# Fitting a helical minibinder to a DUF4251 protein

An arginine on one strand of the target, a DUF4251 domain-containing protein from Bacteroidota, meets the starting binder in two ways: its charged tip pairs with glutamates, and its side chain lies against a leucine. The binder has 63 residues and three helices. Every structure and binding effect described here is a computed prediction, not a measurement.

Target: MKFSITLLLAVSLISGAFAQKNDAIAGWIEHKTFVFRAQSATAMRGRTVQLTTEYRVDVSPEAAVAYLPYFGRAYSAPIGTNDGGIKFTSKDYSYTVKQRKKGGWDVTLTPKDAKGVRQLFFSISENGYASLQVTSQNRQPISFYGTILEPKTK

Starting binder: QERRQREEQLRLAQRLMQQNPQQMMRLFERLKGAGGENQEQLLQQLERLMQKQMRQIMEYLDQ

Predicted structure:
């Protein structure tokens, strides 16, 4: 009798905590209020570089602010790869969320006022791991892997 | 630990799910000289291909 009641209470507590964490991430995505912290970058040649600098994208309803490296190649210029990274502030962006059938979210963020940057495609797992694919007008795509965090209070 | 294991699983997934490398390289070559609506169409095609690969990788990592 006592063991059965204790087990039921324990299972309920675990399920409740998981549901609250999942709702938090879903809420951040729905309200356009999250941080992506990049931990690694993978260029089109498949090489992955671990990142030690605070590379991130801060998403808010007012702006998407990106500070990311770039290691890939340009399409139309044979001289030099881009050295300036992916660094912008967009105050006018489109934002689309698609929930995946097996859990998680695909978020497409398209800045309309960031020169040379076409799209930020986030694929976010329910546990907060995420990937970010950045496509550019004149440079080959680059992918980042990292985590979703709550934005810091202003 | 968990972060390192997930990073190793990511590398494996990327190797196993290397799909259409010739298709990707052809898109890059066509983009070298592209402009206007042709460039836009090629970039959209590239975005769709890359998104498909990323979804497959993330689904693998999440199982």
């Amino acid at each position: 009798m006592k063991f059965s009641i204790t087990l039921l209470l324990a299972v309920s507590l675990i399920s409740g905590a998981f549901a609250q964490k999942n709702d938090a991430i879903a809420g951040w995505i729905e309200h356009k209020t999250f941080v992506f912290r990049a931990q690694s970058a993978t260029a089109m040649r498949g090489r992955t570089v671990q990142l030690t600098t605070e590379y991130r994208v801060d998403v808010s309803p007012e702006a998407a602010v990106a500070y990311l490296p770039y290691f890939g190649r340009a399409y139309s210029a044979p001289i030099g790869t881009n050295d300036g990274g992916i660094k912008f502030t967009s105050k006018d962006y489109s934002y689309t969320v698609k929930q995946r059938k097996k859990g998680g979210w695909d978020v497409t963020l398209t800045p309309k006022d960031a020169k040379g940057v076409r799209q930020l495609f986030f694929s976010i797992s329910e546990n907060g791991y995420a990937s970010l694919q950045v496509t550019s007008q004149n440079r080959q795509p680059i992918s980042f892997y990292g985590t979703i965090l709550e934005p810091k209070t202003k | 630990q968990e972060r390192r294991q997930r990073e190793e699983q990511l590398r494996l997934a990327q190797r196993l799910m290397q799909q259409n490398p010739q298709q990707m390289m052809r898109l890059f070559e066509r983009l070298k000289g592209a402009g206007g609506e042709n460039q836009e169409q090629l970039l959209q095609q590239l975005e769709r291909l890359m998104q498909k690969q990323m979804r497959q990788i993330m689904e693998y990592l999440d199982q």

That arginine is target R118. All mutations are in the binder, and each mutant is compared with the parent sequence, the best design so far.

## R to L at position 3, F to W at 28, Q to D at 44, M to T at 58

Problem: What happens with a larger ring in helix 2 and changes elsewhere along the chain?

Solution: The mutant ranks far worse, with no reliable pose. In the parent, binder F28 sits among target M44, Y75, Q140 and P141. Tryptophan may crowd them, though no mutation is isolated.

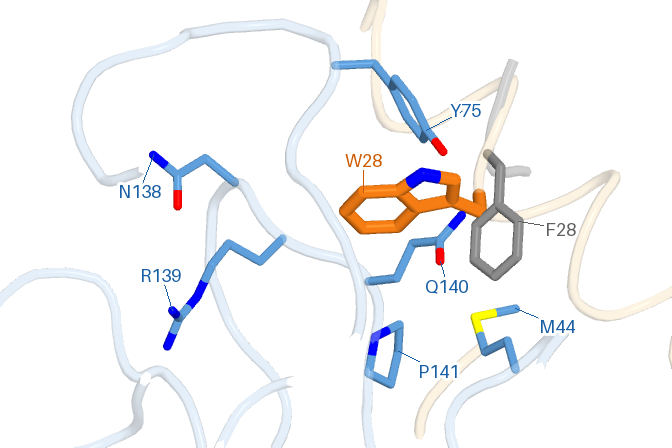
F to W at position 28 near target M44, Y75 and P141, with the old side chain gray, the new orange and target residues blue. These views use one predicted model apiece and draw its polar contacts as dashes; a bond that most other predictions lack is treated as absent in the text.

## R to P at position 6, R to Q at 11, F to Y at 28, L to M at 43

Problem: How does helix 1 fare without two arginines, alongside two conservative swaps?

Solution: It ranks much worse and cannot be placed with confidence. Binder F28 and L43 both originally touch target Y75, so that patch may be disturbed.

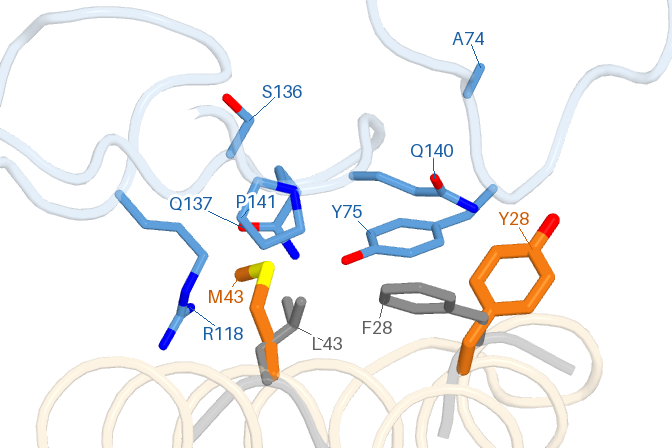
F to Y at position 28 and L to M at 43, overlaid on the parent pose near target Y75 and R118.

## R to I at position 6, E to S at 7, F to T at 28, Q to Y at 39

Problem: What follows when helix 1 sheds charges, helix 2 loses a ring and helix 3 gains one?

Solution: The design ranks far worse. The pose shifts, and the small T28 only grazes target M44 and Q140. Position 39 loses its hydrogen bond to target Q137, and binder E40 its salt bridge to R118.

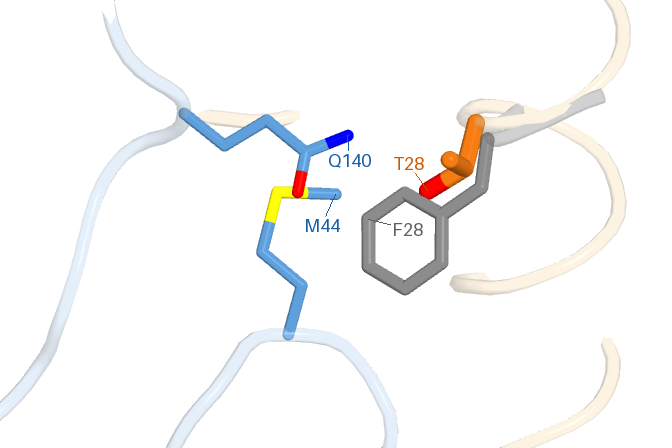
F to T at position 28 near target M44 and Q140, with the parent overlaid on the new pose.

## Q to D at position 14, F to Y at 28

Problem: What do an added acid and hydroxyl do?

Solution: Together they rank much worse. Binder D14 rests on target T48. Binder Y28 hydrogen-bonds to the backbone of target A74 but leaves M44 and P141, perhaps a poor exchange for nonpolar packing.

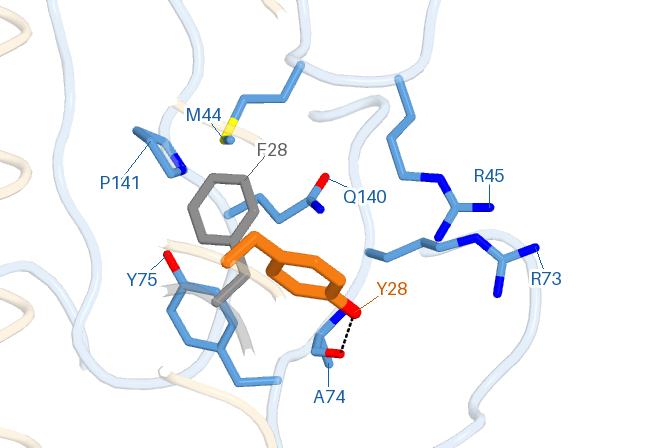
F to Y at position 28 near target M44, A74, Y75 and P141.

## E to L at position 2, R to Y at 3, K to E at 32, M to T at 50

Problem: How do a greasier N-terminus, a reversed charge and a shorter side chain combine?

Solution: This mutant ranks far worse, and its placement is uncertain. Threonine may be too short to replace binder M50 against target M44, Q133 and P141.

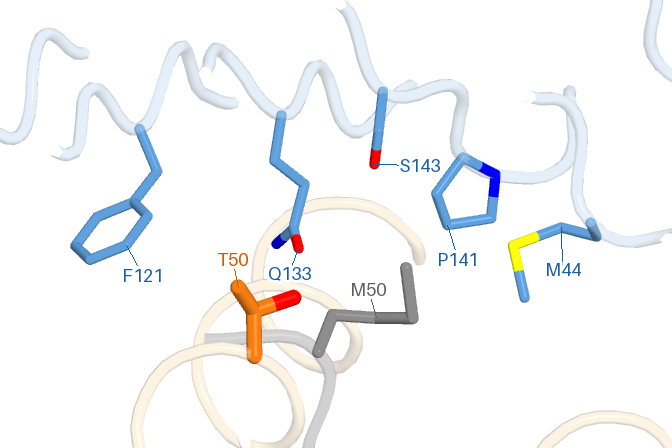
M to T at position 50, overlaid on the parent pose near target M44, Q133 and P141.

## E to Q at position 40, E to S at 47, M to E at 50, D to L at 62

Problem: What comes of redistributing the acids of helix 3?

Solution: The result ranks far worse, without a dependable pose. The mutations remove the acids paired with target R118 and R100 and put a charge where methionine meets target P141. Either could be costly.

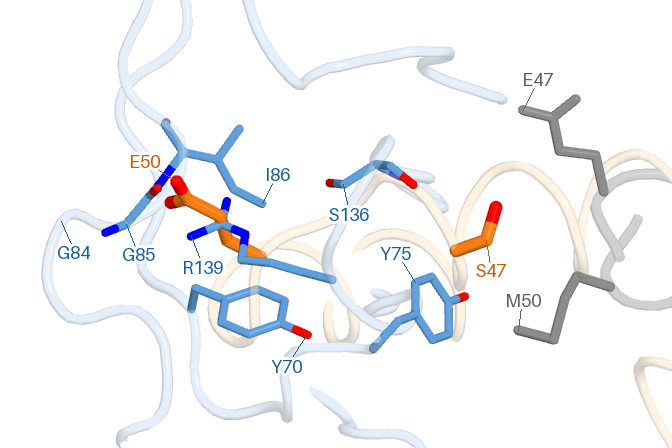
E to S at position 47 and M to E at 50, overlaid on the parent pose, with target Y75, S136 and R139.

## L to F at position 10, L to E at 31, K to L at 32, L to H at 46

Problem: What if three leucines go and another appears?

Solution: The mutant ranks much worse, and no trustworthy pose emerges. Binder L31 and L46 originally cover target Y75 and P141, rings that probably suit nonpolar partners.

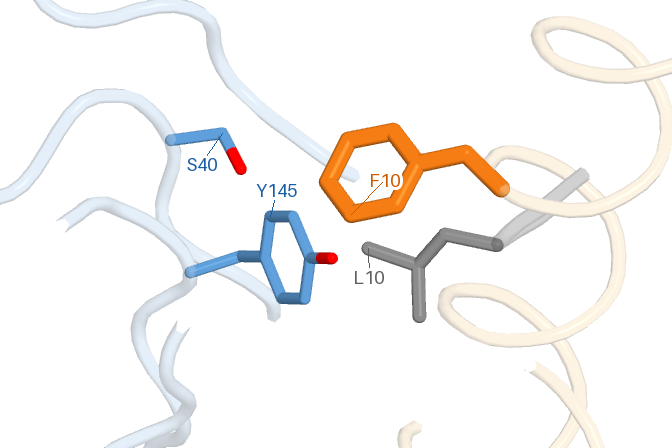
L to F at position 10, overlaid on the parent pose near target S40 and Y145.

## Q to D at position 14, M to L at 25

Problem: How does the aspartate fare with a leucine in helix 2?

Solution: It ranks worse. Binder D14 gains a hydrogen bond to target T48, and L25 reaches target R45. These added contacts do not explain the decline.

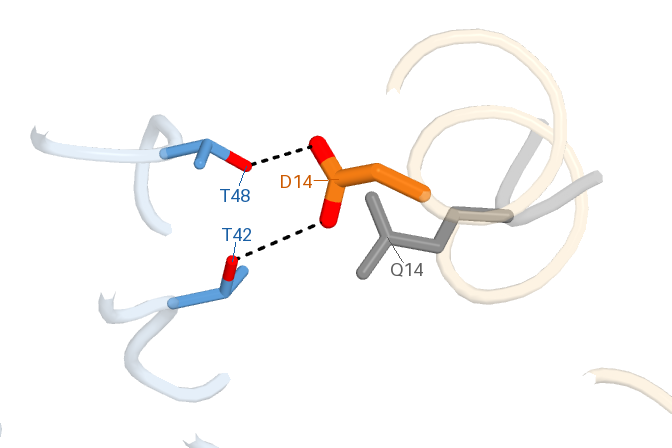
Q to D at position 14 near target T42 and T48.

## E to R at position 2, M to F at 24, L to M at 31, K to P at 32

Problem: What does reworking helix 2 do, together with an N-terminal charge reversal?

Solution: The design ranks far worse and lacks a convincing pose. Proline has no backbone amide hydrogen and may distort the helix where it meets target Y75.

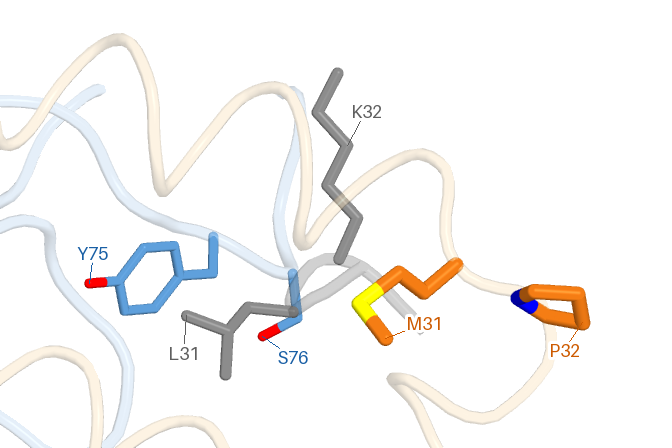
K to P at position 32 and L to M at 31, overlaid on the parent pose near target Y75 and S76.

## L to Y at position 43, Q to Y at 51

Problem: How does helix 3 take two tyrosines?

Solution: The pair ranks much worse. Binder Y43 hydrogen-bonds to target Y75 and the N138 backbone, while Y51 switches its hydrogen bond from target Q119 to D106. Binder R55 ends up near target R100, and repulsion may offset the new bonds.

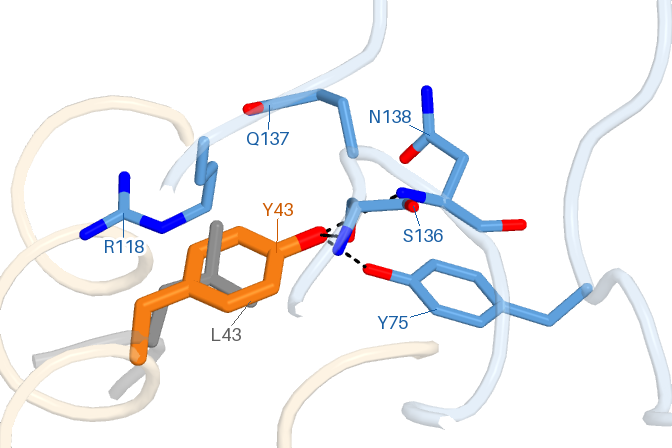
L to Y at position 43 near target Y75, R118 and N138.

## M to L at position 50, Q to F at 51

Problem: What about leucine and phenylalanine side by side in helix 3?

Solution: They rank far worse, leaving the pose unresolved. Phenylalanine cannot keep glutamine's hydrogen bond to target Q119, and branched leucine may fit less well than flexible methionine.

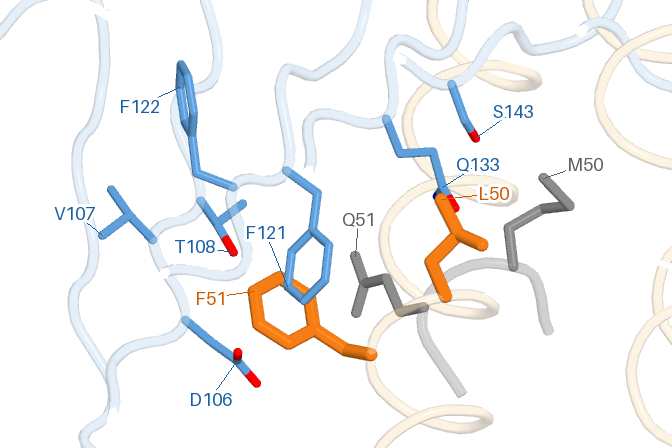
M to L at position 50 and Q to F at 51, overlaid on the parent pose near target F121 and Q133.

## Q to S at position 5, L to R at 43

Problem: How do a loop serine and a helix 3 arginine perform?

Solution: This mutant ranks far worse, with no reliable placement. Binder L43 lies against target R118 in the parent, so an arginine here plausibly meets repulsion.

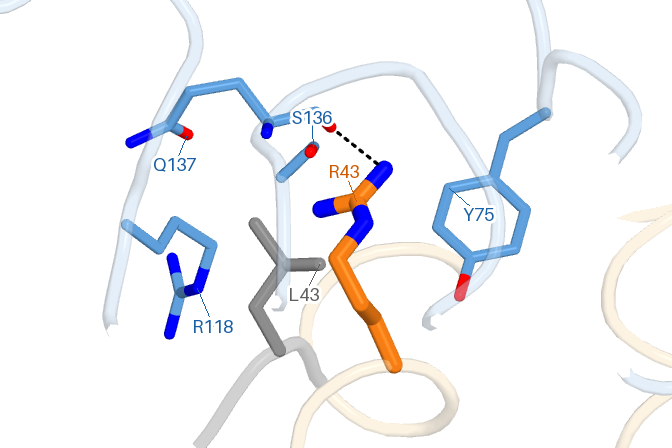
L to R at position 43 near target Y75, R118 and Q137.

## E to R at position 2, L to I at 46

Problem: What happens when the N-terminal charge reversal accompanies a leucine isomer?

Solution: The combination ranks much worse. Binder R2 has no lasting contact, and I46 still touches target P141. However, binder K32 leaves target Y75 and L43 leaves target Q137, hinting at disturbed packing nearby.

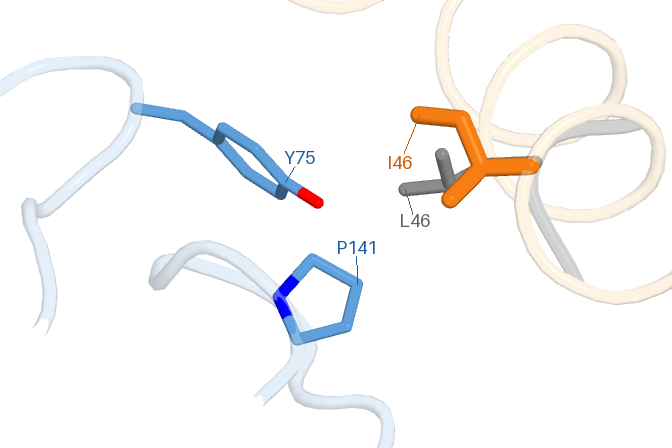
L to I at position 46 near target Y75 and P141.

## Q to T at position 5, E to A at 37

Problem: What do smaller residues in the N-terminal loop and helix 3 do?

Solution: The mutant ranks better and becomes the parent sequence. Neither position holds a target contact before or after, so the effect is presumably indirect. Binder Q9 gains contacts with target Y129 and Y145, and A13 with Y145. Binder R6 loosens from Y129, and M50 from target M44.

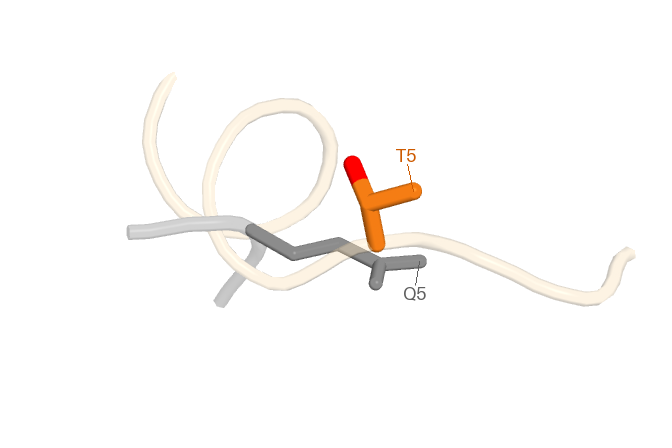
Q to T at position 5, with the parent overlaid on the new pose and no target residue close enough to draw.

## Q to D at position 14, P to A at 21

Problem: How does the aspartate fare in this parent, with a loop proline replaced?

Solution: It ranks far worse. Binder Q14 touches target T48 and hydrogen-bonds to Q50, whereas D14 holds neither, and binder Q9 loses its hold on both tyrosines. Position 21 stays off the target, but losing its rigid proline may unsettle helix 1.

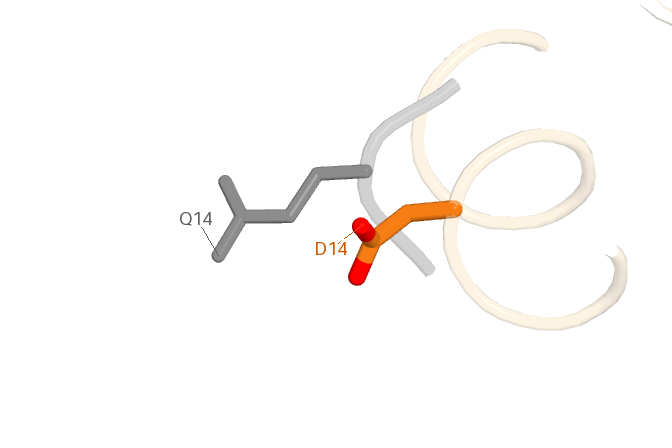
Q to D at position 14, with the parent overlaid on the new pose and no target residue close enough to draw.

## R to P at position 6, L to K at 10, Q to D at 14, M to A at 54

Problem: What if the aspartate comes with a nearby lysine and proline, plus an alanine in helix 3?

Solution: This mutant ranks better, and all four mutations carry forward. Binder K10 keeps leucine's contact with target Y145, adds target Q39 and hydrogen-bonds to target Q50. Binder D14 hydrogen-bonds to target S40 and Q50. Binder A54 touches target F121 in place of S131 and Q133, while position 6 still only skims target Y129.

Every earlier mutant with D14 ranks below its parent, so context seems to matter. Lysine, a helical turn away, may help position the acid, though no mutation can be credited alone.

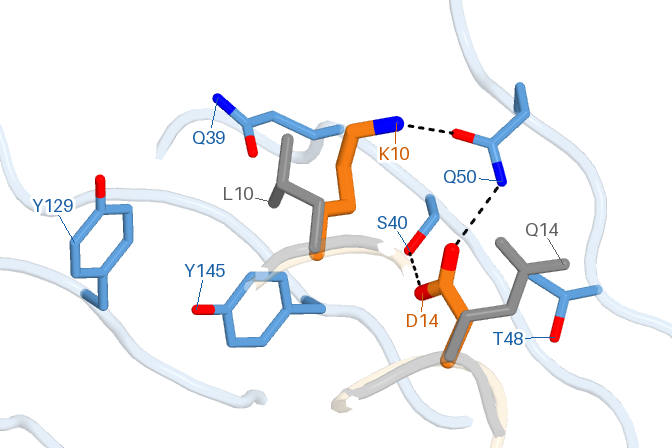
Q to D at position 14 and L to K at 10 near target Q39, S40, Q50 and Y145.

## Q to I at position 9, E to I at 59

Problem: How do isoleucines in helices 1 and 3 compare with polar residues?

Solution: They rank much worse. Binder I9 settles against target Y129 and Y145, but K10 loses target Q39, Q50 and Y145, and position 59 leaves target R100. The new packing may displace more useful contacts.

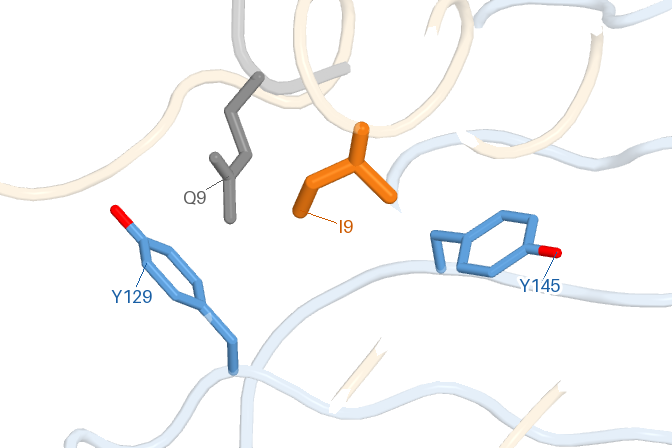
Q to I at position 9 near target Y129 and Y145, with the parent overlaid on the new pose.

## K to W at position 10, Q to A at 18, Q to T at 39, E to N at 40

Problem: What comes of one bulkier side chain and three shorter ones?

Solution: The design ranks far worse. Binder W10 packs broadly but lacks the hydrogen bond to target Q50. Positions 18 and 39 lose theirs to target T48 and Q137, and position 40 trades its R118 salt bridge for a hydrogen bond. Extra bulk apparently cannot compensate.

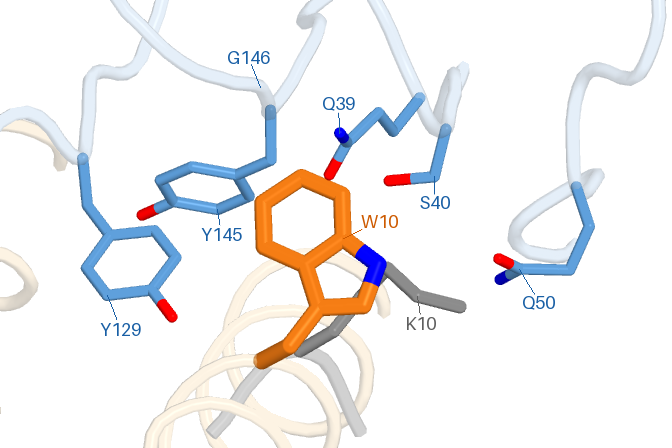
K to W at position 10 near target Q39, Q50, Y129 and Y145.

## A to E at position 13, D to E at 14, E to D at 47, A to E at 54

Problem: What happens when two acids are added and two change length?

Solution: The mutant ranks far worse and cannot be placed reliably. Charges replace the alanines facing target Y145 and F121, and the shorter D47 may struggle to reach target R118 and T135.

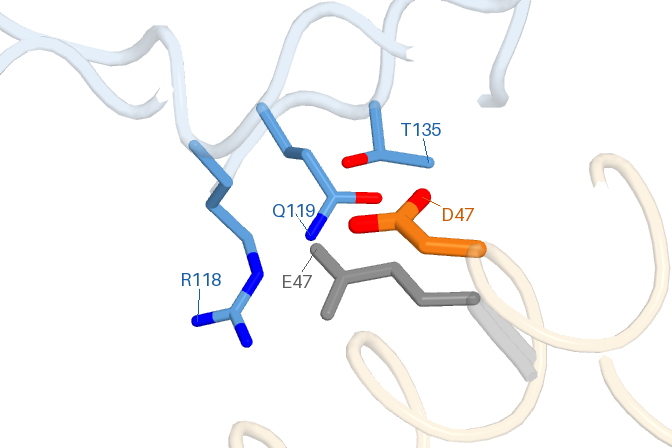
E to D at position 47, overlaid on the parent pose near target R118, Q119 and T135.

## The resulting design

The best design combines Q to T at position 5, R to P at 6, L to K at 10, Q to D at 14, E to A at 37 and M to A at 54. It ranks far better than the start, with a confidently predicted interface.

Final binder: QERRTPEEQKRLADRLMQQNPQQMMRLFERLKGAGGANQEQLLQQLERLMQKQARQIMEYLDQ

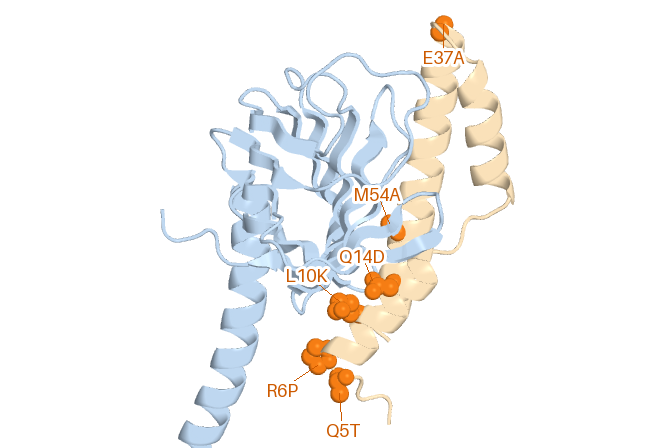
The final complex, with the target pale blue, the binder pale orange and side chains that differ from the start as orange spheres.

## What this target wants

Because the mutations come in groups, these preferences are inferences. Along binder helix 3, the predictions favor complementary charges: E40 and E47 for target R118, D62 for target R100, and R55 for target D106. Glutamines at positions 39 and 51 supply hydrogen bonds to target Q137 and Q119.

They also favor nonpolar side chains, binder F28, L31, L43, L46 and M50, over the target loops bearing M44, Y75 and P141. Binder A13, M17 and M58 cover target Y145, and a small A54 suffices beside target F121. In helix 1, K10 and D14 together, along with Q18, suit the polar patch of target S40, T48 and Q50.

The predictions argue against removing the acids that face target arginines, putting charges into the nonpolar loop patch, replacing binder F28 or L43, and adding bulk at the expense of existing hydrogen bonds.